# Antibody design against long neurotoxin LNTX8

The target is long neurotoxin LNTX8 from Ophiophagus hannah: TKCYKTGERIISETCPPGQDLCYMKTWCDVFCGSRGRVVELGCTATCPTVKPHEQITCCSTDNCNPHPKMKQR

Starting antibody Fv, numbered sequentially along each chain: VH: EVQLLQSGAELVRPGALVKLSCKASGFDIILFVHHWVKQRPEQGLEWFGWINPQDDKTIYDPKFQGKASITADTSSNTAYLQLSSLTSEDTAVYYCAGTRFGTTYLDYWGQGTSVTVSS VL: DVLMTQTPLSLPVSLGDQASISCRSSQSLLDSRGINLLEWYLQKPGQSPKLLIYKGSTRASGVPDRFSGSGSGTDFTLKISRVEAEDLGVYYCFQGFQLPHTFGGGTKLEIK

Here is the predicted structure of the unmutated complex.
């Protein structure tokens, strides 16, 4: 499975063996009102449990986790 | 290699408009807040605004509202600064700088663009 | 606006000297987590600024350990234990606590 991953750039990469899900995790830091929520993308084996102020979405098809502003093509 | 590359020097007349660019390579601007900083000749640094490329929301120092317009284009990975109604007070070097979401410091800086307003 | 006052404005030194630069803010820079949103930047002649210290005392990657930051709240100090030629330039403190963000007026570190 290929997933988008955040680092310095957003890159689509083949996930390591055993990590067949893509995820998008978002949360608000102290600047959320002025500079927006933090977005993290990557691969995972199972959809993790997140803290109460965090949101996560998991999916199983290639590149199913694009950044919310990024166009899917 | 992470880099912010700014557009070249501008020599302009009073009252003109100029648009400066700040192109990112090695990182995606959507993951960063982009700041603009002014430095007049032989003077200190002055922060005056930022943009969130995710939603194009801008925040300006009130002293620069109406003077500066900050935009971003995630498809070209470039932030922009437009300066209008130029006067001699606008003669300065203008820096772009980036802060990764989740942090607070200005980690990446462009090389600066010199704007000279001559009458 | 948060006023950032640096002293001294000019700091002449000999190579190998210890240097100390003060930054005071008009209000506390501690956020709700107890983190000081205060940074130090160095601008060498003809160059863009470079991050040295963030969170008041944490050195940025690649910054030599002769640089140290201390202080909290409203009173901060940058120290250079043994000044080298590459350390010359203008030092700025910066607050990221409140909009608009503000720099101190700068301290020029120069050879006597």
């Amino acid at each position: 499975t290929k997933c988008y991953k955040t680092g310095e750039r957003i890159i689509s990469e083949t996930c390591p063996p055993g990590q067949d899900l893509c995820y998008m995790k978002t949360w608000c830091d102290v600047f959320c009102g002025s500079r927006g929520r933090v977005v993290e993308l990557g691969c995972t084996a199972t959809c993790p449990t997140v803290k109460p102020h965090e949101q996560i979405t998991c999916c199983s098809t290639d590149n199913c986790n694009p950044h919310p502003k990024m166009k899917q093509r | 290699e992470v880099q912010l590359l700014q557009s070249g020097a501008e020599l302009v007349r009073p009252g003109a408009l100029v648009k400066l660019s700040c192109k990112a390579s090695g990182f995606d601007i959507i993951l960063f807040v982009h700041h603009w900083v002014k430095q007049r000749p032989e003077q200190g640094l002055e922060w005056f605004g930022w943009i969130n490329p995710q939603d194009d929301k801008t925040i300006y120092d009130p002293k620069f509202q109406g003077k500066a317009s900050i935009t971003a284009d995630t498809s070209s990975n470039t932030a922009y600064l437009q300066l209008s109604s130029l006067t001699s007070e606008d003669t300065a070097v203008y820096y772009c700088a980036g802060t990764r979401f989740g942090t607070t410091y200005l980690d990446y800086w462009g090389q600066g663009t010199s704007v000279t307003v001559s009458s | 606006d948060v006023l950032m006052t640096q002293t001294p404005l000019s700091l002449p030194v000999s190579l190998g000297d210890q240097a100390s630069i003060s930054c005071r803010s008009s209000q506390s820079l501690l956020d709700s987590r107890g983190i000081n949103l205060l940074e130090w930047y160095l601008q060498k002649p003809g160059q863009s600024p470079k991050l040295l210290i963030y969170k008041g005392s944490t050195r940025a990657s690649g910054v030599p350990d002769r640089f140290s930051g201390s202080g909290s709240g409203t009173d901060f100090t940058l120290k250079i234990s043994r000044v080298e030629a590459e350390d010359l330039g203008v030092y700025y403190c910066f607050q990221g606590f409140q909009l608009p963000h503000t720099f101190g007026g700068g301290t020029k570190l120069e050879i006597k």

All structures and outcomes here are computed predictions, untested by experiment.

## CDR-H3 and the light-chain loops

Problem 1. How does VH T104->S / VL L38->V compare with the start?

Solution. It scores above the start and becomes the working design. In CDR-H3, T104 only grazes target F31 and R35, whereas S104 rests against F31. VL 38 makes no steady contact either way, but neighbouring L37 now reaches target F31. A closer fit around that ring may help, though neither replacement is tested alone.

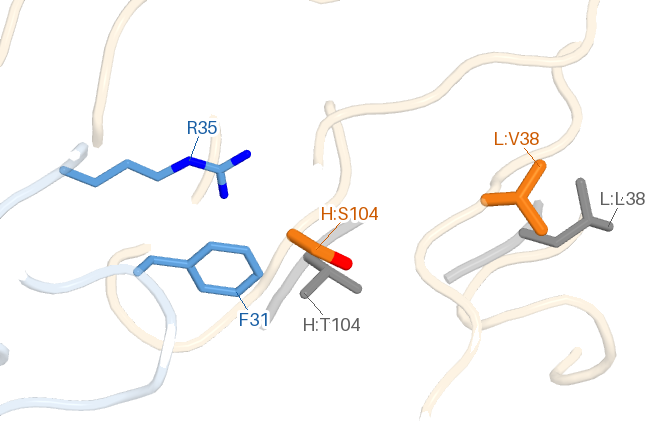
VH T104->S / VL L38->V near target F31 and R35, with old side chains gray, new ones orange and target residues blue. Dashes in these pictures mark polar contacts in a single prediction; the text follows the consensus of the predictions, so the two can differ.

Problem 2. What does VL L99->E do in CDR-L3?

Solution. The variant scores above the working design and replaces it. Leucine and glutamate both merely brush target S34, so the contacts do not explain the gain.

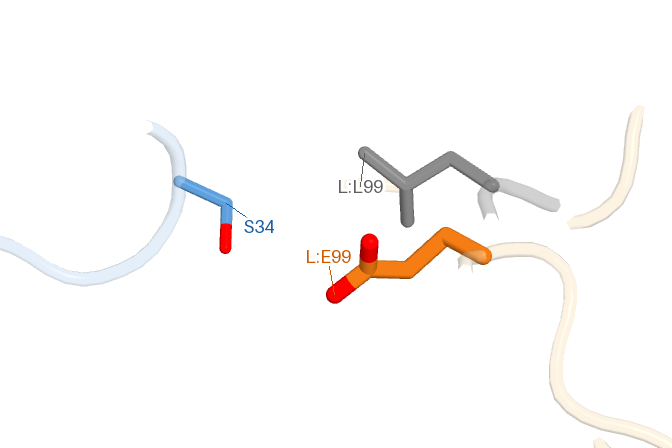
VL L99->E beside target S34.

## The heavy-chain loops

Problem 3. How does VH D55->E / F101->I fare?

Solution. This step also scores above the working design and is carried forward. The longer E55 reaches target G36, while I101 keeps the hydrophobic contact with target V38 but gives up R35. Elsewhere, VH I30 meets target I10, VH Q54 hydrogen-bonds to the target R37 backbone, and VH D56 forms a salt bridge with target K69. The benefit may come from this wider settling.

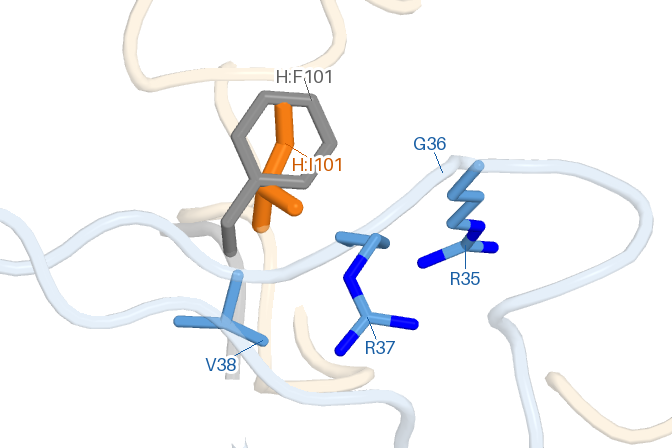
VH F101->I with target R35, G36, R37 and V38.

Problem 4. What follows from VH F27->R / D28->H in CDR-H1?

Solution. The pair scores far below the working design and is dropped. F27 lies against target E8, which arginine only skims despite its opposite charge. H28 keeps the backbone pairing with E8 and adds target G7 and M70, but loses aspartate's contact with target R9 and hydrogen bond to the I10 backbone. VH I30 and L31 also leave I10, suggesting a displaced loop that new contacts with target K69 cannot compensate for.

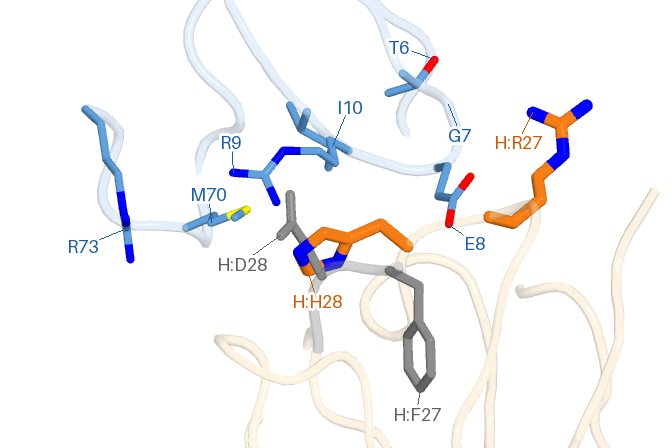
VH F27->R / D28->H with target T6 through I10, M70 and R73.

Problem 5. Where does VH G26->N / I30->L / L31->V / K57->A land?

Solution. Far below the working design, which stays. L30 retains target H67 and K69 but loses I10, and A57 cannot make lysine's hydrogen bond to the target S34 backbone. V31 still touches I10, and position 26 remains peripheral. Either loss could matter.

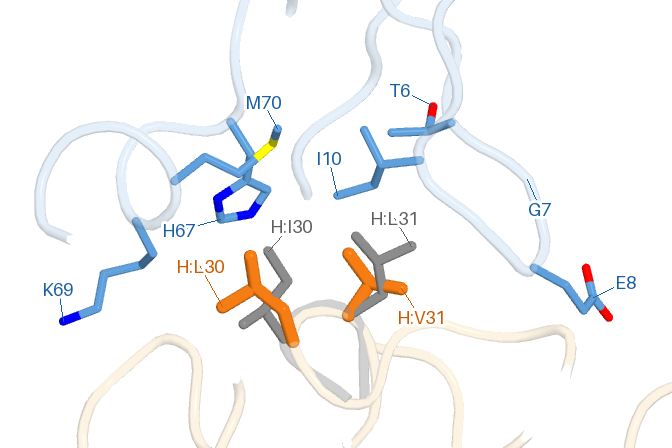
VH I30->L / L31->V near target I10, H67, K69 and M70.

## Around target E8, F31 and R35

Problem 6. What is the effect of VH F32->Y / VL L37->Y?

Solution. The pair scores level with the working design and is not kept. VH Y32 hydrogen-bonds to target E8, which phenylalanine only grazed. VL Y37 extends leucine's contact with target F31 to V30, but VL R33 loses V30, so this may be merely an exchange.

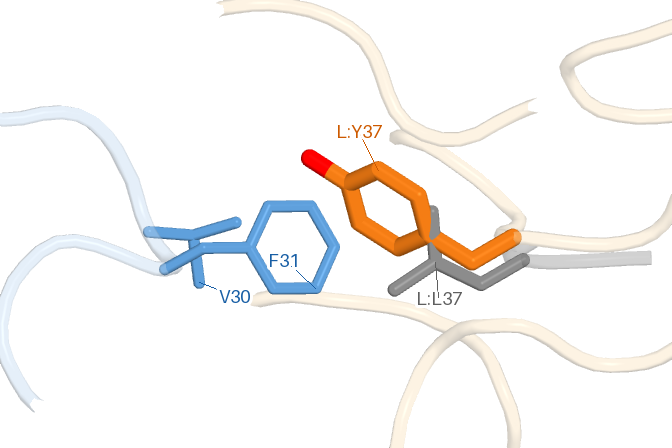
VL L37->Y with target V30 and F31.

Problem 7. How does VH G26->L / VL R33->G compare?

Solution. It scores about the same, leaving the working design unchanged. VH 26 still only skirts target E8 and R9. VL G33 gives up arginine's contact with target V30, which therefore seems dispensable.

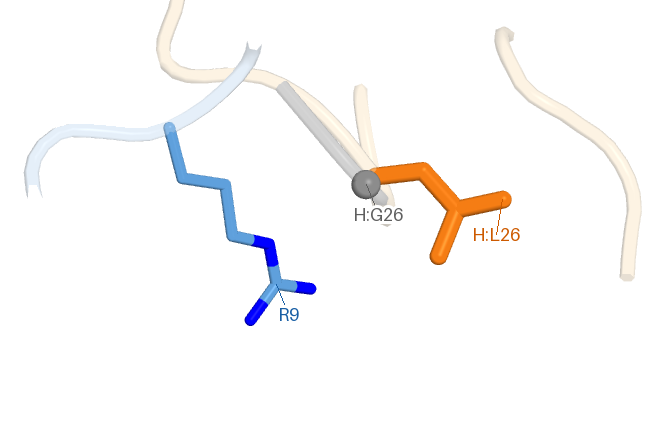
VH G26->L near target R9.

Problem 8. What happens with VH G102->H in CDR-H3?

Solution. This single replacement scores far below the working design and is discarded. Glycine sits lightly by target D29 and V38, and histidine adds only a faint touch on F31. VH R100 and I101 gain backbone hydrogen bonds to target R35, but VL H101 loses its bond to R35 and VH I30 leaves target I10. The loop probably needs glycine's small size or flexibility.

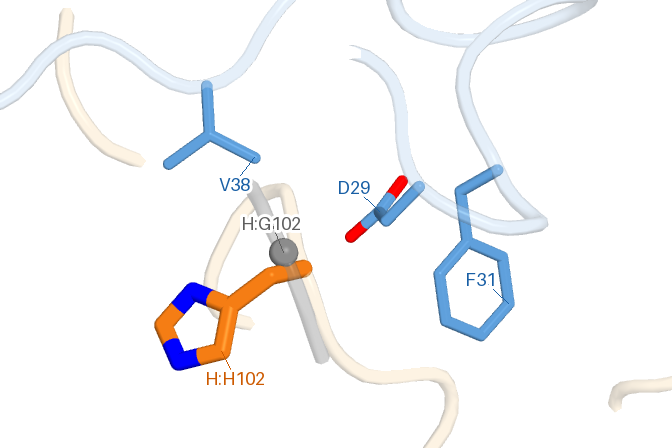
VH G102->H among target D29, F31 and V38.

Problem 9. What about VH V33->L in CDR-H1?

Solution. It ties with the working design and is set aside. Both side chains lie against target R35, while VH W50 loses target S34. The extra carbon seems tolerated without adding anything.

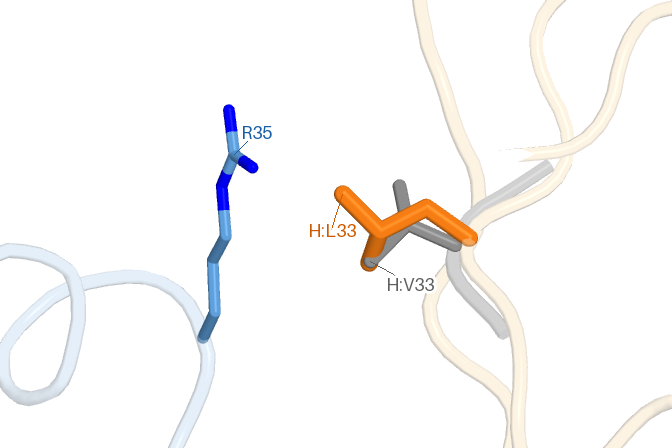
VH V33->L against target R35.

Problem 10. How does VH F27->L / D107->K / VL L37->Y / G56->A fare?

Solution. It scores above the working design, and all four replacements carry forward. VH D107 has no steady contact, but K107 forms a salt bridge with target E8. VH L27 keeps its hold on E8, and VH F32 joins it. VL Y37 again takes over target V30 from VL R33, while VL 56 stays clear of the target. Putting a positive charge in place of a negative one near E8 is a plausible cause, though it is not isolated.

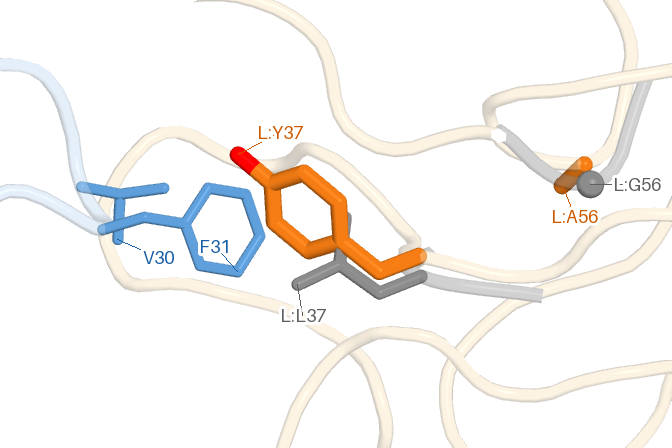
VL L37->Y / G56->A with target V30 and F31.

Problem 11. What does VH F32->Y do on its own now?

Solution. The score holds about level, so F32 stays. Tyrosine trades a packing contact with target E8 for a hydrogen bond, perhaps of little value when E8 already has polar partners.

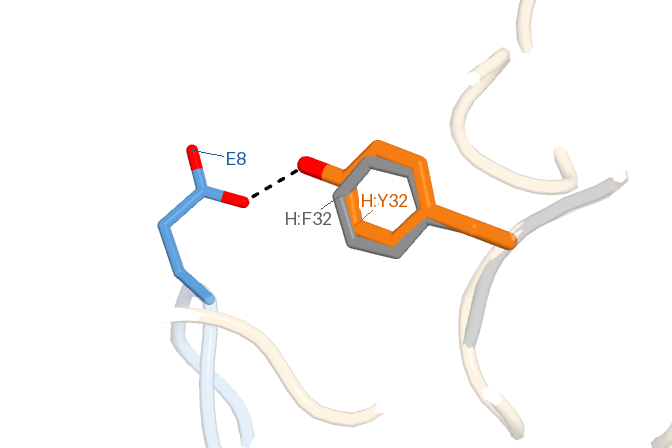
VH F32->Y beside target E8.

Problem 12. Where does VH L27->F / F32->Y / VL R33->K / I35->T land?

Solution. Roughly even with the working design, which remains. VH F27 contacts target E8 as leucine does, and Y32 again hydrogen-bonds to it. VL 33 loses a faint touch on target V30, and VL 35 makes no steady contact. New contacts from VL G96 to target R35 and VL F97 to target F31 bring no net gain.

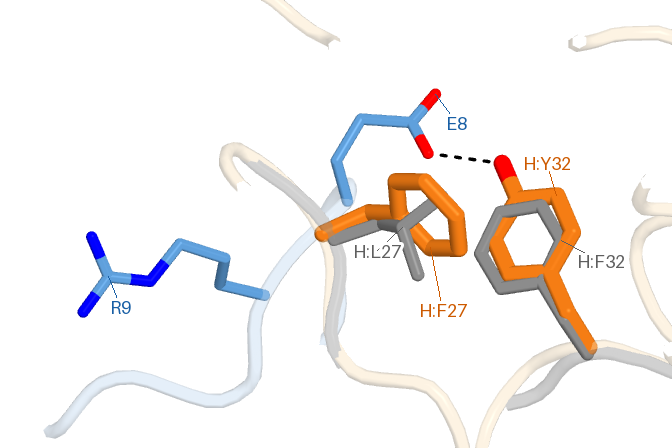
VH L27->F / F32->Y near target E8 and R9.

Problem 13. And VH L27->F / VL R33->K alone?

Solution. Again the score is comparable, and nothing is adopted. VH F27 lies against target E8, VH F32 slips off it, and VL K33 has no steady partner. VH 27 apparently accepts either hydrophobic side chain.

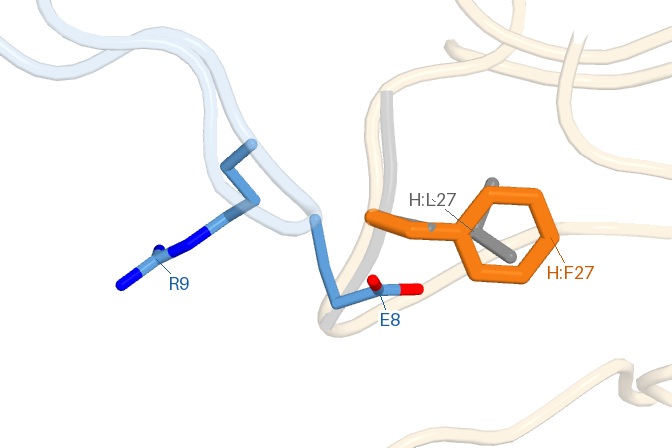
VH L27->F near target E8 and R9.

## CDR-H2 and its neighbouring loops

Problem 14. What results from VH L27->F / D56->H / S104->F / Y108->F?

Solution. The set scores below the working design and is dropped. H56 loses the salt bridge with target K69, and F108 still touches target E8 but lacks the hydroxyl that bonded to it. F104 keeps target F31 and F27 keeps E8, while VH I30 and F32 leave target I10 and E8, respectively. Since F27 is tolerated in other steps, the lost polar bonds are likelier causes, although the bulk of F104 could contribute.

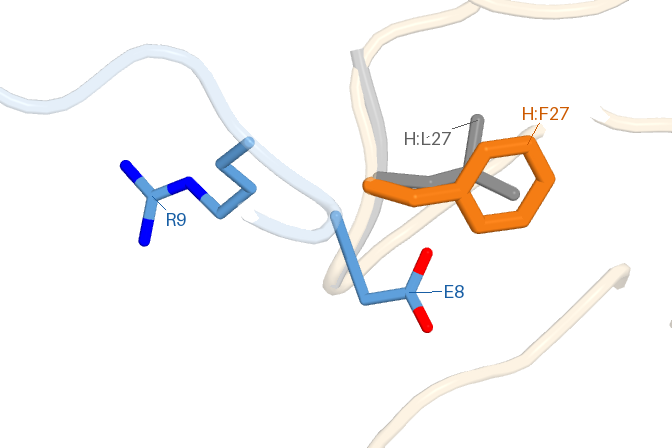
VH L27->F with target E8 and R9.

Problem 15. How does VH G26->A / VL E99->S compare?

Solution. It scores on a par with the working design and is not taken up. VH 26 stays marginal to target E8 and R9, and VL S99 loses glutamate's light touch on target S34 and R35. R35 swaps its hydrogen bond with VL H101 for one with the VL G96 backbone. A negative charge at VL 99 thus seems unnecessary.

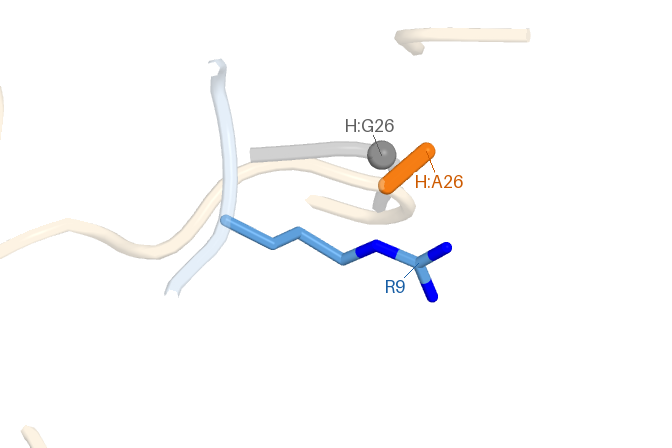
VH G26->A near target R9.

Problem 16. What does VH L27->E / D28->P / N52->R / VL Y37->L do?

Solution. It scores far below the working design and is discarded. The variant cannot be placed reliably on the target, so only the old contacts offer clues. VH E27 would put like charge beside target E8, and P28 lacks both a backbone NH and the aspartate that bonds to target I10. VH R52 replaces an asparagine bonded to the target R35 backbone with a bulky positive group. VL L37, present in earlier working designs, is the least likely cause.

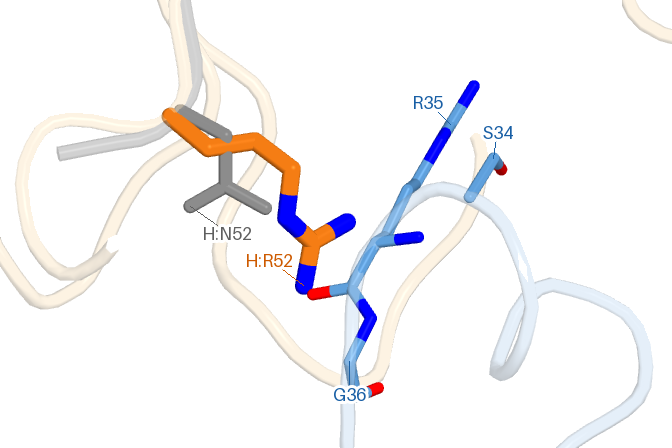
VH N52->R near target S34, R35 and G36, with the variant overlaid on the working design's pose.

## What the target asks of a binder

The best design comes from step 10 and scores far above the start, with a confidently predicted interface. It carries VH F27->L / D55->E / F101->I / T104->S / D107->K and VL L37->Y / L38->V / G56->A / L99->E.

Final sequence: VH: EVQLLQSGAELVRPGALVKLSCKASGLDIILFVHHWVKQRPEQGLEWFGWINPQEDKTIYDPKFQGKASITADTSSNTAYLQLSSLTSEDTAVYYCAGTRIGTSYLKYWGQGTSVTVSS VL: DVLMTQTPLSLPVSLGDQASISCRSSQSLLDSRGINYVEWYLQKPGQSPKLLIYKASTRASGVPDRFSGSGSGTDFTLKISRVEAEDLGVYYCFQGFQEPHTFGGGTKLEIK

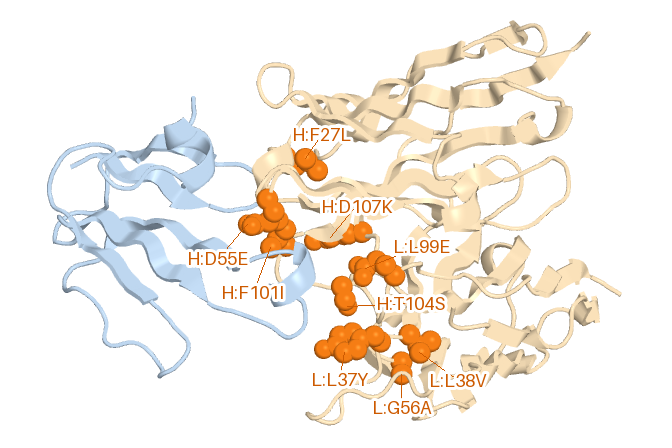
The final complex, with the target pale blue, the binder pale orange and side chains that differ from the start as orange spheres.

Around target E8, the predictions favor leucine or phenylalanine at VH 27, an aromatic ring at VH 32, and positive or hydrogen-bonding partners at VH R100, K107 and Y108. VH D28 fastens the target's E8 to I10 backbone, with hydrophobic VH I30 and L31 covering I10.

On target R35, they favor valine or leucine at VH 33 and hydrogen bonds from VH N52 and T103. Target K69 pairs with acidic VH D56, V38 with hydrophobic VH I101, and F31 with small VH S104 and leucine or tyrosine at VL 37.

The clearest thing to avoid is bulk like histidine's at VH G102. Replacing VH D28, putting a charge at VH 27 and removing the polar groups of VH N52, D56, K57 or Y108 also look risky, though each appears only in combination. Extra contacts alone do not reliably improve predicted binding.